# Substitutions in an antibody Fv against a flagellar biosynthesis protein

The surface covered by this antibody Fv lay mostly on loops of its target, a flagellar biosynthesis protein from Actinomycetes. It took in the N-terminal segment, a central loop with tryptophan, isoleucine and arginine side by side, a neighboring aromatic loop, and a hydrophobic patch that extended onto strands. All structures and effects on binding described here were computed, and none was tested by experiment.

Target sequence, possibly one domain of the protein: MTLHALRADALSSTTDGFALRLSLPWIRSLPVASLSGPVVRIDGAPSGPLLVQIGDRSIPSEALVHEREWWFVQDRVVLRGRRPVAPGAHEVTVVFELVVPYLQSGPDGPLRLPFTASRTLVTDAPTAVATVSRDVA

Starting Fv: VH: QITLKESGPTLVKPTQTLTLTCTFSGFSVDDIYIEVSWIRQPPGKALEWLASIFALDQKTNNPSLKSRLTVTKDTSKNQVVLTMTNMDPVDTATYYCARTSNMFEEDGLSFVWGQGTLVTVSS VL: DIQMTQSPSSLSTSVGDRVTITCRASQGVHYDLAWYQQKPGKAPKLLIYAANILQSGVASRFSGSGSGTDFTFTISSLQPEDVATYFCQQYSNLPLTFGQGTKLEIK

Predicted starting complex, target first:
Amino acid sequence: MTLHALRADALSSTTDGFALRLSLPWIRSLPVASLSGPVVRIDGAPSGPLLVQIGDRSIPSEALVHEREWWFVQDRVVLRGRRPVAPGAHEVTVVFELVVPYLQSGPDGPLRLPFTASRTLVTDAPTAVATVSRDVA
Amino acid sequence: QITLKESGPTLVKPTQTLTLTCTFSGFSVDDIYIEVSWIRQPPGKALEWLASIFALDQKTNNPSLKSRLTVTKDTSKNQVVLTMTNMDPVDTATYYCARTSNMFEEDGLSFVWGQGTLVTVSS
Amino acid sequence: DIQMTQSPSSLSTSVGDRVTITCRASQGVHYDLAWYQQKPGKAPKLLIYAANILQSGVASRFSGSGSGTDFTFTISSLQPEDVATYFCQQYSNLPLTFGQGTKLEIK
């Protein structure tokens, strides 16, 4: 997989499950509302329902359409799930759509494009390179 | 290797219609994640975006030129065609096509430009 | 339409000098800004995208910074082959718009 959607440090353990940091695989910054229908699998198994962490709020992914925050090209959206992840390496797959609001698909509304990214990620891997990347808040 | 080549007339008379073709190698015009743009540069002046064509024949035109521009895709020839009506001497410019992958990949992203073709509009 | 204003319009300096060119957008463009080099009779060459990411194969003396409305392009040590026109481009919103360019010359 060569998409810039899952950096090596994307997967972390949390007190009530996991966090997966999704990088924008699109050349232009988009509203966070452009993220549609994310699904995460870890080691082939579904992660269960996902929340999106925006600042102090955790919201269902379906509610992102109401958010006004921006997903900048260098920043990451934090997906949260309740499935615990062990230390070590895991096969992670994320499937989602991006809604591209400045392009029209005719009367069906804005253009929607599918994305799939898969990577072997190590839980809580350190960030190896200095970055200006921030979590979307 | 990705390449783009502009072709068409280099001299057009006022009021005529200009037709320029961009021919691609190294990728398919049917790729849903790419964007092909037409951009022009009058001698000694800034670049001006004309139009883009995206996945599923989505098209956008510069609103200042709206009804004069048509962009179409010819998948059998792997080409994008620009048509610009009612040419005027102020439209004299080098015309470029450019391709952008809208997906970020781990080894980076580039805008790839054709070499350009000078179109002169005069009597 | 988002207007892109560059400063200065021209610059004459010496080999080895630090060169700074600025670009201001009339509206916020986040990080969606590119810097190009153009030599006479040639297509533009991409140097920097996403405001500060160096394009593959571009020399490390080139850099970019900024976000929102105010952006800076820097050549840390000018080389003779850097004589060209440099311009910024926002790609956050349609229509895509370009700065008017900065012509860089050597004294």
């Amino acid at each position: 997989m060569t998409l810039h959607a899952l950096r090596a440090d994307a997967l972390s353990s949390t007190t009530d499950g996991f966090a997966l940091r999704l990088s924008l695989p699109w050349i232009r910054s988009l509203p966070v509302a452009s993220l549609s229908g994310p699904v995460v699998r870890i080691d082939g198994a579904p992660s269960g329902p996902l929340l999106v962490q925006i600042g102090d709020r955790s919201i269902p992914s379906e509610a992102l359409v109401h958010e006004r925050e921006w997903w900048f090209v260098q920043d990451r959206v934090v997906l949260r799930g309740r499935r615990p992840v062990a230390p070590g390496a895991h096969e992670v797959t994320v499937v989602f759509e991006l809604v591209v609001p400045y392009l029209q698909s005719g009367p069906d509304g804005p253009l929607r494009l599918p994305f799939t990214a898969s990577r072997t990620l190590v839980t809580d891997a350190p960030t190896a390179v200095a970055t200006v990347s921030r979590d979307v808040a | 290797q990705i390449t783009l080549k502009e072709s068409g007339p280099t001299l057009v008379k006022p009021t005529q219609t200009l037709t320029l073709t961009c021919t691609f190698s190294g990728f398919s015009v049917d790729d849903i994640y790419i964007e092909v743009s037409w951009i022009r540069q009058p001698p000694g002046k800034a670049l001006e975006w004309l139009a883009s064509i995206f996945a599923l024949d989505q098209k956008t035109n510069n609103p200042s030129l709206k009804s004069r521009l048509t962009v179409t895709k010819d998948t059998s020839k792997n080409q994008v065609v620009l048509t610009m009506t009612n040419m005027d001497p102020v439209d004299t410019a080098t015309y470029y096509c450019a391709r952008t992958s809208n997906m970020f990949e781990e080894d980076g992203l580039s805008f790839v430009w054709g070499q350009g073709t000078l179109v002169t509009v005069s009597s | 339409d988002i207007q892109m204003t560059q400063s200065p319009s021209s610059l004459s300096t010496s080999v080895g000098d630090r060169v700074t060119i600025t670009c201001r957008a009339s509206q916020g463009v986040h990080y969606d800004l590119a810097w190009y080099q153009q030599k006479p009779g040639k297509a533009p060459k991409l140097l920097i995208y996403a405001a500060n990411i160096l394009q593959s194969g571009v020399a490390s003396r080139f850099s970019g910074s900024g976000s929102g409305t105010d952006f800076t392009f820097t050549i840390s040590s000018l080389q003779p082959e850097d004589v060209a026109t440099y311009f910024c481009q926002q790609y956050s919103n349609l229509p895509l718009t370009f700065g008017q360019g900065t012509k860089l010359e050597i004294k």

Numbering runs sequentially along each chain and follows no antibody scheme. Binder residues are marked heavy or light, and all others belong to the target. Each variant was built from and compared with the best design up to that point, called the reference.

## Light L94F

Light L94, in CDR-L3, only grazed target Y102. Replacing it with phenylalanine was predicted to strengthen binding. The ring packed against both Y102 and R28, so the larger, flatter side chain probably filled space that leucine had left open. The substitution was carried forward.

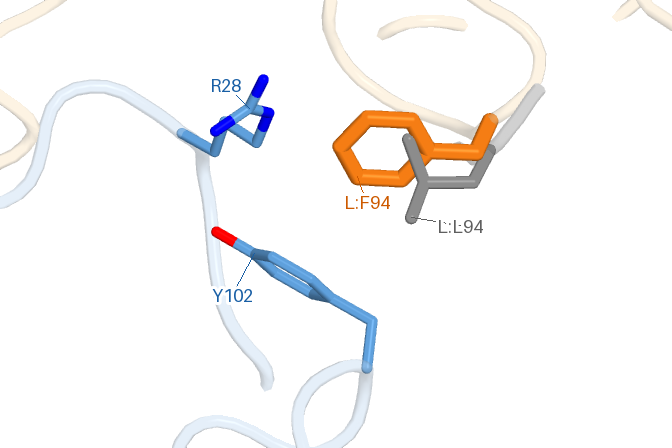
Light L94F beside target R28 and Y102, with the old side chain in gray, the new one in orange and target residues in blue. Only one of the repeated predictions is pictured each time, with dashes for its possible hydrogen bonds; the text counts only contacts that most of the models share.

## Heavy F104I

In CDR-H3, heavy F104 made backbone hydrogen bonds with target H4 and P25 and lay against H4, P25, W26 and V73. With isoleucine there, the modelled interaction got stronger. Both hydrogen bonds survived, while the side chain exchanged V73 for I27, which heavy L109 now also contacted. A compact, branched residue may have fitted this loop more closely than the ring. This variant became the reference.

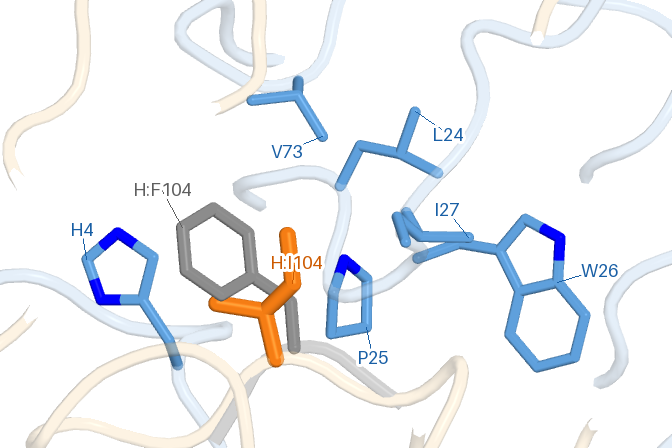
Heavy F104I among target H4, P25, W26, I27 and V73.

## Heavy T60L/light I53R

Heavy T60, in CDR-H2, had no consistent target contact, and light I53, in CDR-L2, just brushed V73. Changing them to leucine and arginine, respectively, was computed to be favorable. Heavy L60 reached the hydrophobic L103, and light R53 donated a hydrogen bond to the V73 backbone. Either contact could have accounted for the gain, and both substitutions entered the reference.

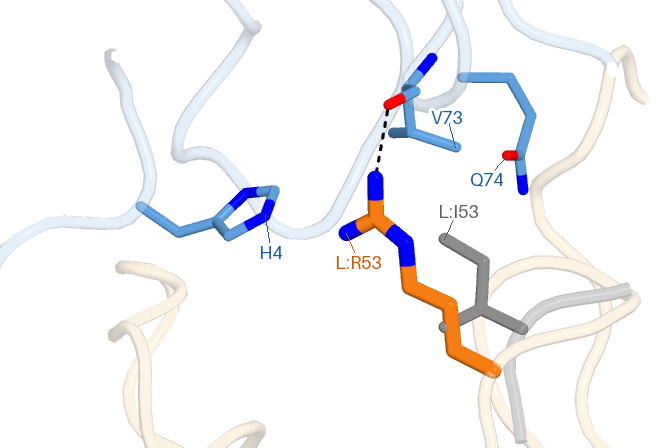
Light I53R with target H4, V73 and Q74.

## Heavy Y33S/L60Y

Serine replaced heavy Y33, a CDR-H1 residue that covered target L113 and F115 and hydrogen-bonded to the P114 backbone. Tyrosine replaced heavy L60, which touched L103. The pair was predicted to weaken binding. Heavy Y60 formed a hydrogen bond to the backbone of target Y102, but heavy S33 made no lasting contact. Removing the ring from the hydrophobic patch was a plausible cause, although the two effects were not separated.

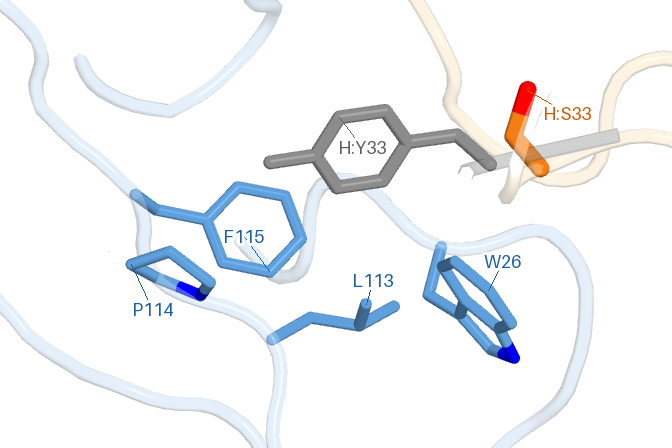
Heavy Y33S facing target W26, L113, P114 and F115.

## Heavy E106D/light N52D

Heavy E106, in CDR-H3, paired its backbone with that of target T2 and rested against T2 and H4. Light N52, in CDR-L2, hydrogen-bonded to Q74. Aspartate at both positions was predicted to be neutral. The bonds to T2 and Q74 persisted, and a hydrogen bond to H4 replaced the packing there, apparently an even exchange. Neither substitution was kept.

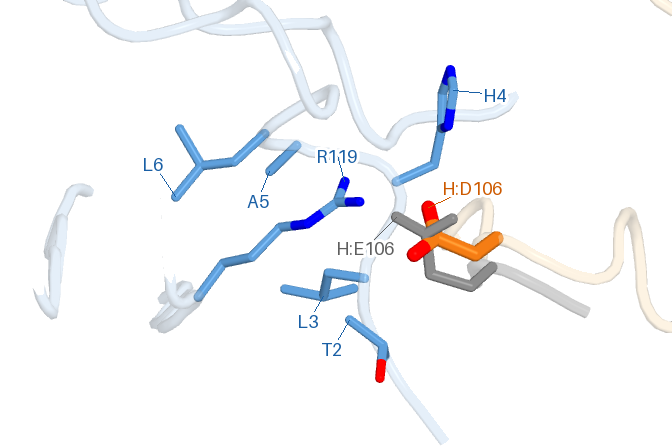
Heavy E106D alongside target T2 through L6 and R119.

## Heavy E105T

Heavy E105, also in CDR-H3, leaned on target M1. Threonine left the modelled interaction essentially unchanged. It touched both M1 and T2, while elsewhere light R53 came close to the similarly charged target R7. The added contact may have been worth little, or been offset by repulsion. The reference retained glutamate.

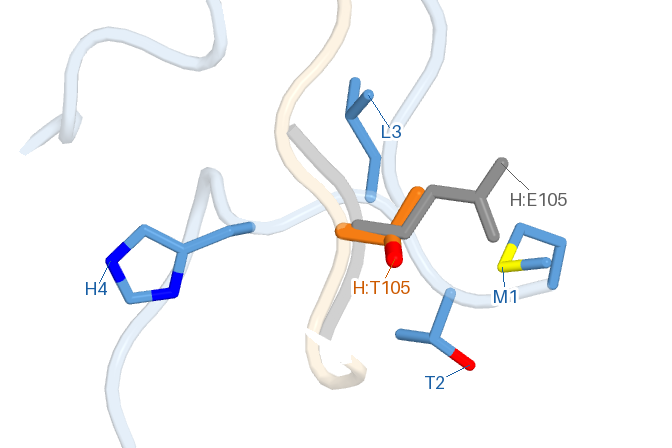
Heavy E105T next to target M1 through H4.

## Heavy M103A

The long side chain of heavy M103 reached from CDR-H3 to target M1, L3 and F115. Trimming it to alanine was computed to be neither favorable nor unfavorable. Alanine made only glancing contacts, but new hydrogen bonds joined heavy Q58 to the Q104 backbone and heavy N102 to R28. Either the methionine contributed little or these adjustments compensated. The reference stayed as it was.

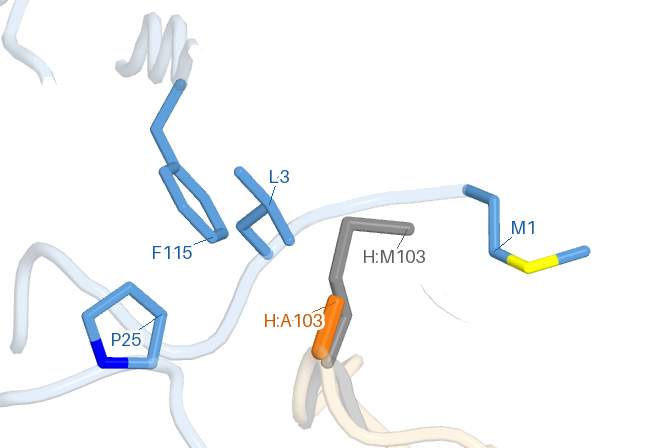
Heavy M103A with target M1, L3, P25 and F115.

## Heavy N102P

Heavy N102, in CDR-H3, sat against target W26 and I27 and shared a backbone hydrogen bond with I27. Proline at this position was predicted to be deleterious. The hydrogen bond and the W26 contact remained, but packing against I27 disappeared. The rigid, nonpolar ring probably suited the site less well than the small, polar asparagine.

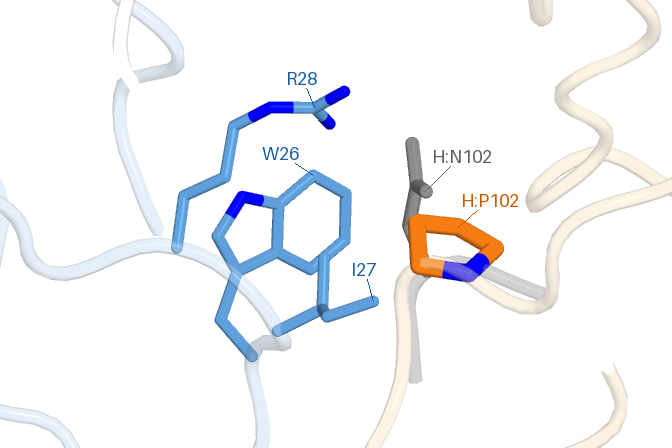
Heavy N102P against target W26, I27 and R28.

## Heavy E106P/light S92N

Proline replaced heavy E106, the neighbor of target T2 and H4, and asparagine replaced light S92, which skimmed R28 from CDR-L3. The modelled interaction got weaker. Heavy P106 touched L3 but lacked the backbone bond to T2, and the bonds from heavy I104 to H4 and light A50 to Q74 also vanished. Light N92 stayed peripheral. Proline has no amide hydrogen and may have disrupted the backbone pairing, though it was not tested alone.

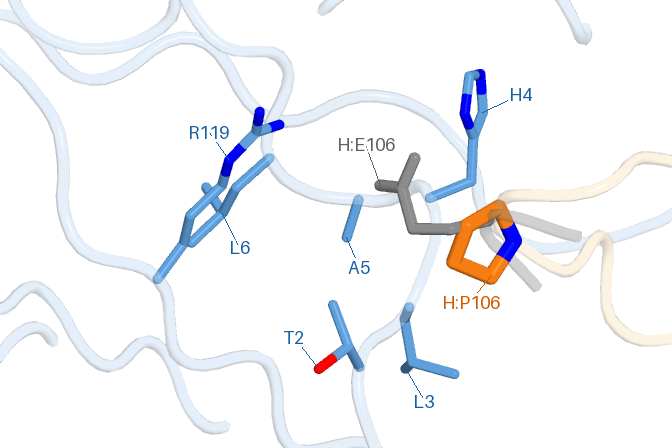
Heavy E106P alongside target T2 through L6 and R119.

## Heavy Q58V

Heavy Q58, in CDR-H2, contacted target L103. Valine was predicted to leave binding about the same. It touched L103, Q104, S105 and L111, while heavy L60 lost its hold on L103. Packing thus seemed to have been redistributed without a net gain, and valine was not adopted.

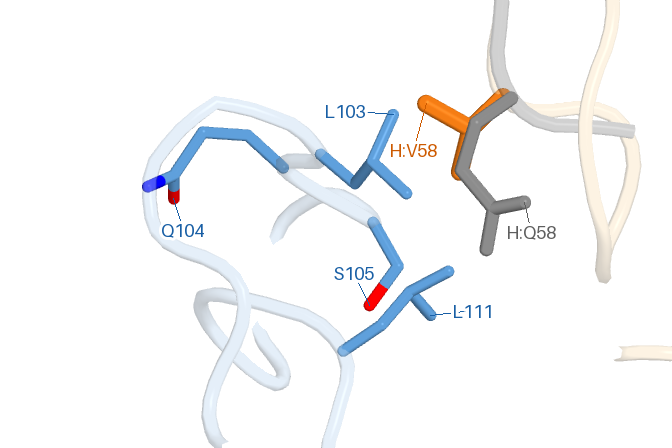
Heavy Q58V near target L103, Q104, S105 and L111.

## Heavy N102Y

Tyrosine took the place of heavy N102 against target W26 and I27. This substitution was computed to be unfavorable. The new residue kept the W26 contact and the backbone bond and reached L113, but it no longer packed against I27, and heavy E106 lost its contact with H4. The ring was perhaps too bulky to sit where asparagine had.

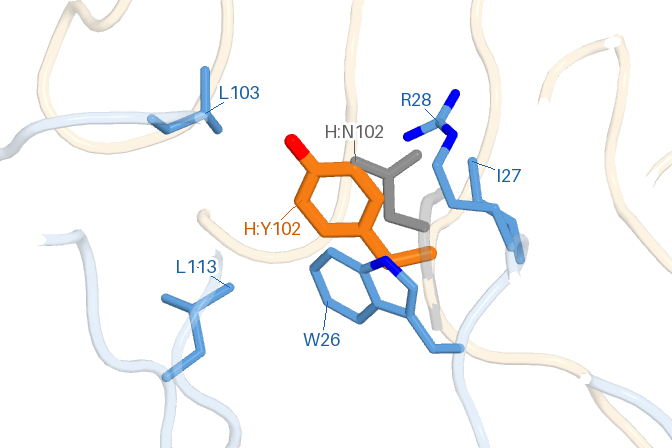
Heavy N102Y among target W26, I27, R28, L103 and L113.

## Heavy I104L/light D32Y

Heavy I104, backbone-bonded to target H4 and P25 and nestled against W26 and I27, became leucine. Light D32, a CDR-L1 residue that lay against R28 and hydrogen-bonded to both the backbone and side chain of S29, became tyrosine. Together they were predicted to weaken binding greatly. The Fv could not be placed reliably on the target, so no new contacts could be assigned. A large ring may have disrupted the polar site at S29, but the altered branching in CDR-H3 could also have mattered.

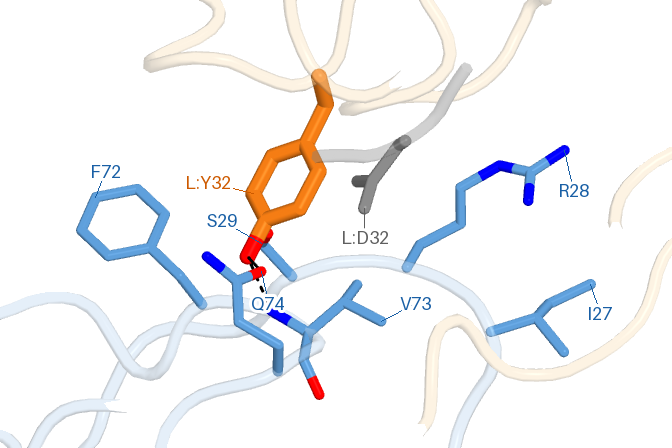
Light D32Y with target I27 through S29 and F72 through Q74.

## Heavy F54L

The ring of heavy F54, in CDR-H2, rested on target L103. With leucine in its place, the modelled interaction weakened. Leucine still met L103, and nearby residues gained contacts with Q104 and S105. However, packing was lost between heavy L60 and L103, light F94 and target Y102, and light D32 and S29. The ring may therefore have helped to position other parts of the interface.

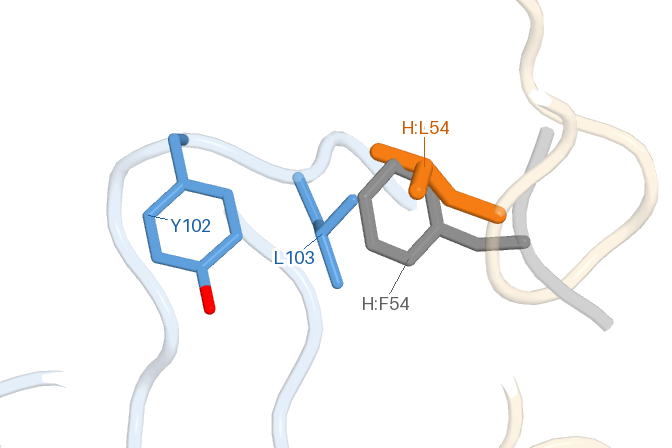
Heavy F54L beside target Y102 and L103.

## Heavy Y33F

Heavy Y33 combined packing against target L113 and F115 with a hydrogen bond to the P114 backbone. Phenylalanine, which lacks only the hydroxyl, was predicted to be deleterious. The ring kept both partners and added W26, but the hydrogen bond was gone, as was packing between heavy I104 and P25. A new salt bridge from heavy E106 to R119 did not make up the difference, suggesting that the hydroxyl itself mattered.

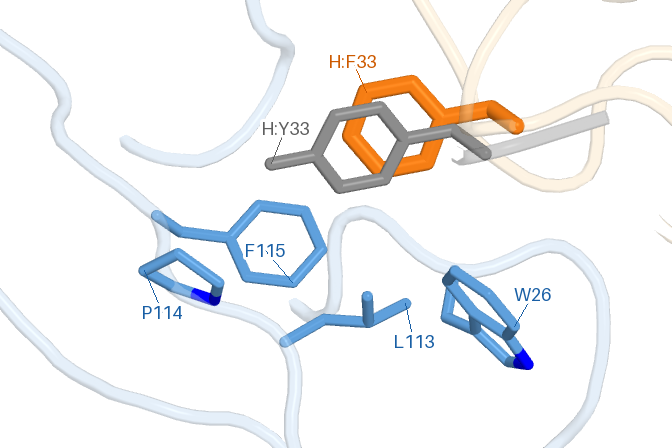
Heavy Y33F facing target W26, L113, P114 and F115.

## Heavy E105I/light S92L

Isoleucine replaced heavy E105, which touched target M1, and leucine replaced light S92 at the fringe of R28. The combination was predicted to be beneficial and became the reference. Heavy I105 lay against M1 and T2, while light L92 only brushed R28, S29 and W70. Threonine at heavy 105 had reached the same two residues without benefit, so contacts alone did not explain the gain. Greater hydrophobicity at either position may have helped.

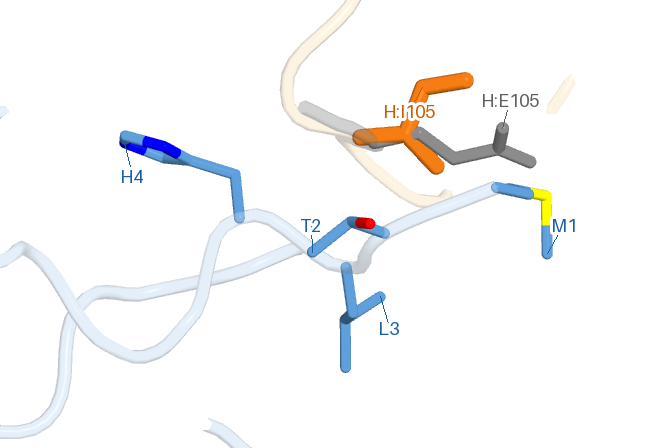
Heavy E105I next to target M1 through H4.

## Heavy M103F/E106W

Heavy M103 contacted target M1, L3 and F115, and heavy E106 held T2 and H4. Introducing phenylalanine and tryptophan, respectively, was computed to be strongly unfavorable. Neither ring found a stable contact, the Fv shifted on the target, and heavy Y33 lost both L113 and its bond to P114. This stretch of CDR-H3 probably could not accommodate one or both of the larger side chains.

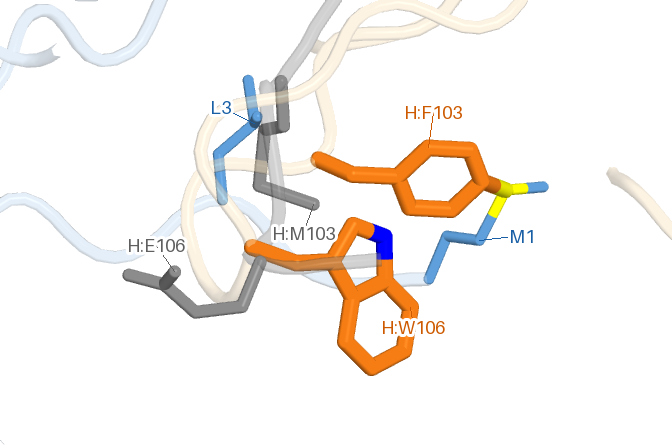
Heavy M103F/E106W near target M1 and L3, with the old binder superimposed on the new pose.

## Heavy L60V/N102L

Valine replaced heavy L60, beside target L103, and leucine replaced heavy N102, beside W26 and I27. Binding was predicted to weaken. The shorter heavy V60 scarcely reached target Y102 and L103, whereas heavy L102 preserved the contacts of asparagine. Light R53 also moved its hydrogen bond from V73 to Q74. Reduced reach at heavy 60 or lost polarity at heavy 102 could have been responsible.

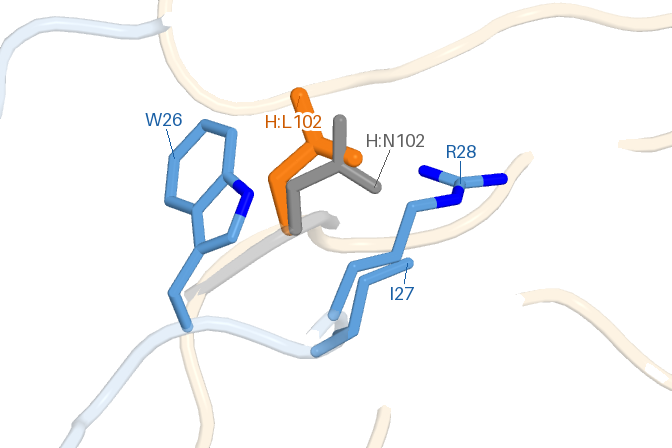
Heavy N102L against target W26, I27 and R28.

## Heavy T60L/F104I/E105I with light I53R/S92L/L94F

The best design of the series carried these six substitutions. Its interface was modelled with confidence, and its predicted binding was far more favorable than that of the starting Fv.

Final Fv: VH: QITLKESGPTLVKPTQTLTLTCTFSGFSVDDIYIEVSWIRQPPGKALEWLASIFALDQKLNNPSLKSRLTVTKDTSKNQVVLTMTNMDPVDTATYYCARTSNMIIEDGLSFVWGQGTLVTVSS VL: DIQMTQSPSSLSTSVGDRVTITCRASQGVHYDLAWYQQKPGKAPKLLIYAANRLQSGVASRFSGSGSGTDFTFTISSLQPEDVATYFCQQYLNFPLTFGQGTKLEIK

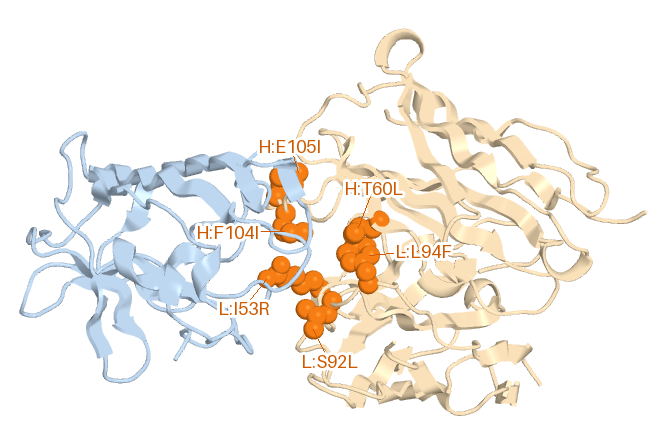
The whole final complex, with the target in pale blue, the binder in pale orange and side chains that differ from the start as orange spheres.

## What the predictions favored

The predictions favored a CDR-H3 that paired its backbone with the target, through heavy 102 to I27, heavy 104 to H4 and P25, and heavy 106 to T2. Small, polar asparagine was preferred at heavy 102, and isoleucine over phenylalanine at heavy 104. Heavy 106 accepted either acidic residue, and heavy 103 tolerated alanine.

On the hydrophobic patch, the models favored tyrosine at heavy 33, with its ring on L113 and F115 and its hydroxyl near P114. Phenylalanine outperformed leucine at heavy 54, against L103, and at light 94, against target R28 and Y102. Heavy L60 with light R53, and heavy I105 with light L92, were supported only as pairs. The best design also retained the salt bridge from heavy E35 to R28 and the hydrogen bonds from light D32 to S29 and light N52 to Q74, although none was tested in isolation.

The changes to avoid, by these predictions, were loss of the hydroxyl at heavy 33, loss of the ring at heavy 54, and proline or tyrosine at heavy 102. Paired substitutions also cast suspicion on proline at heavy 106 and on large aromatic residues at heavy 103, heavy 106 and light 32.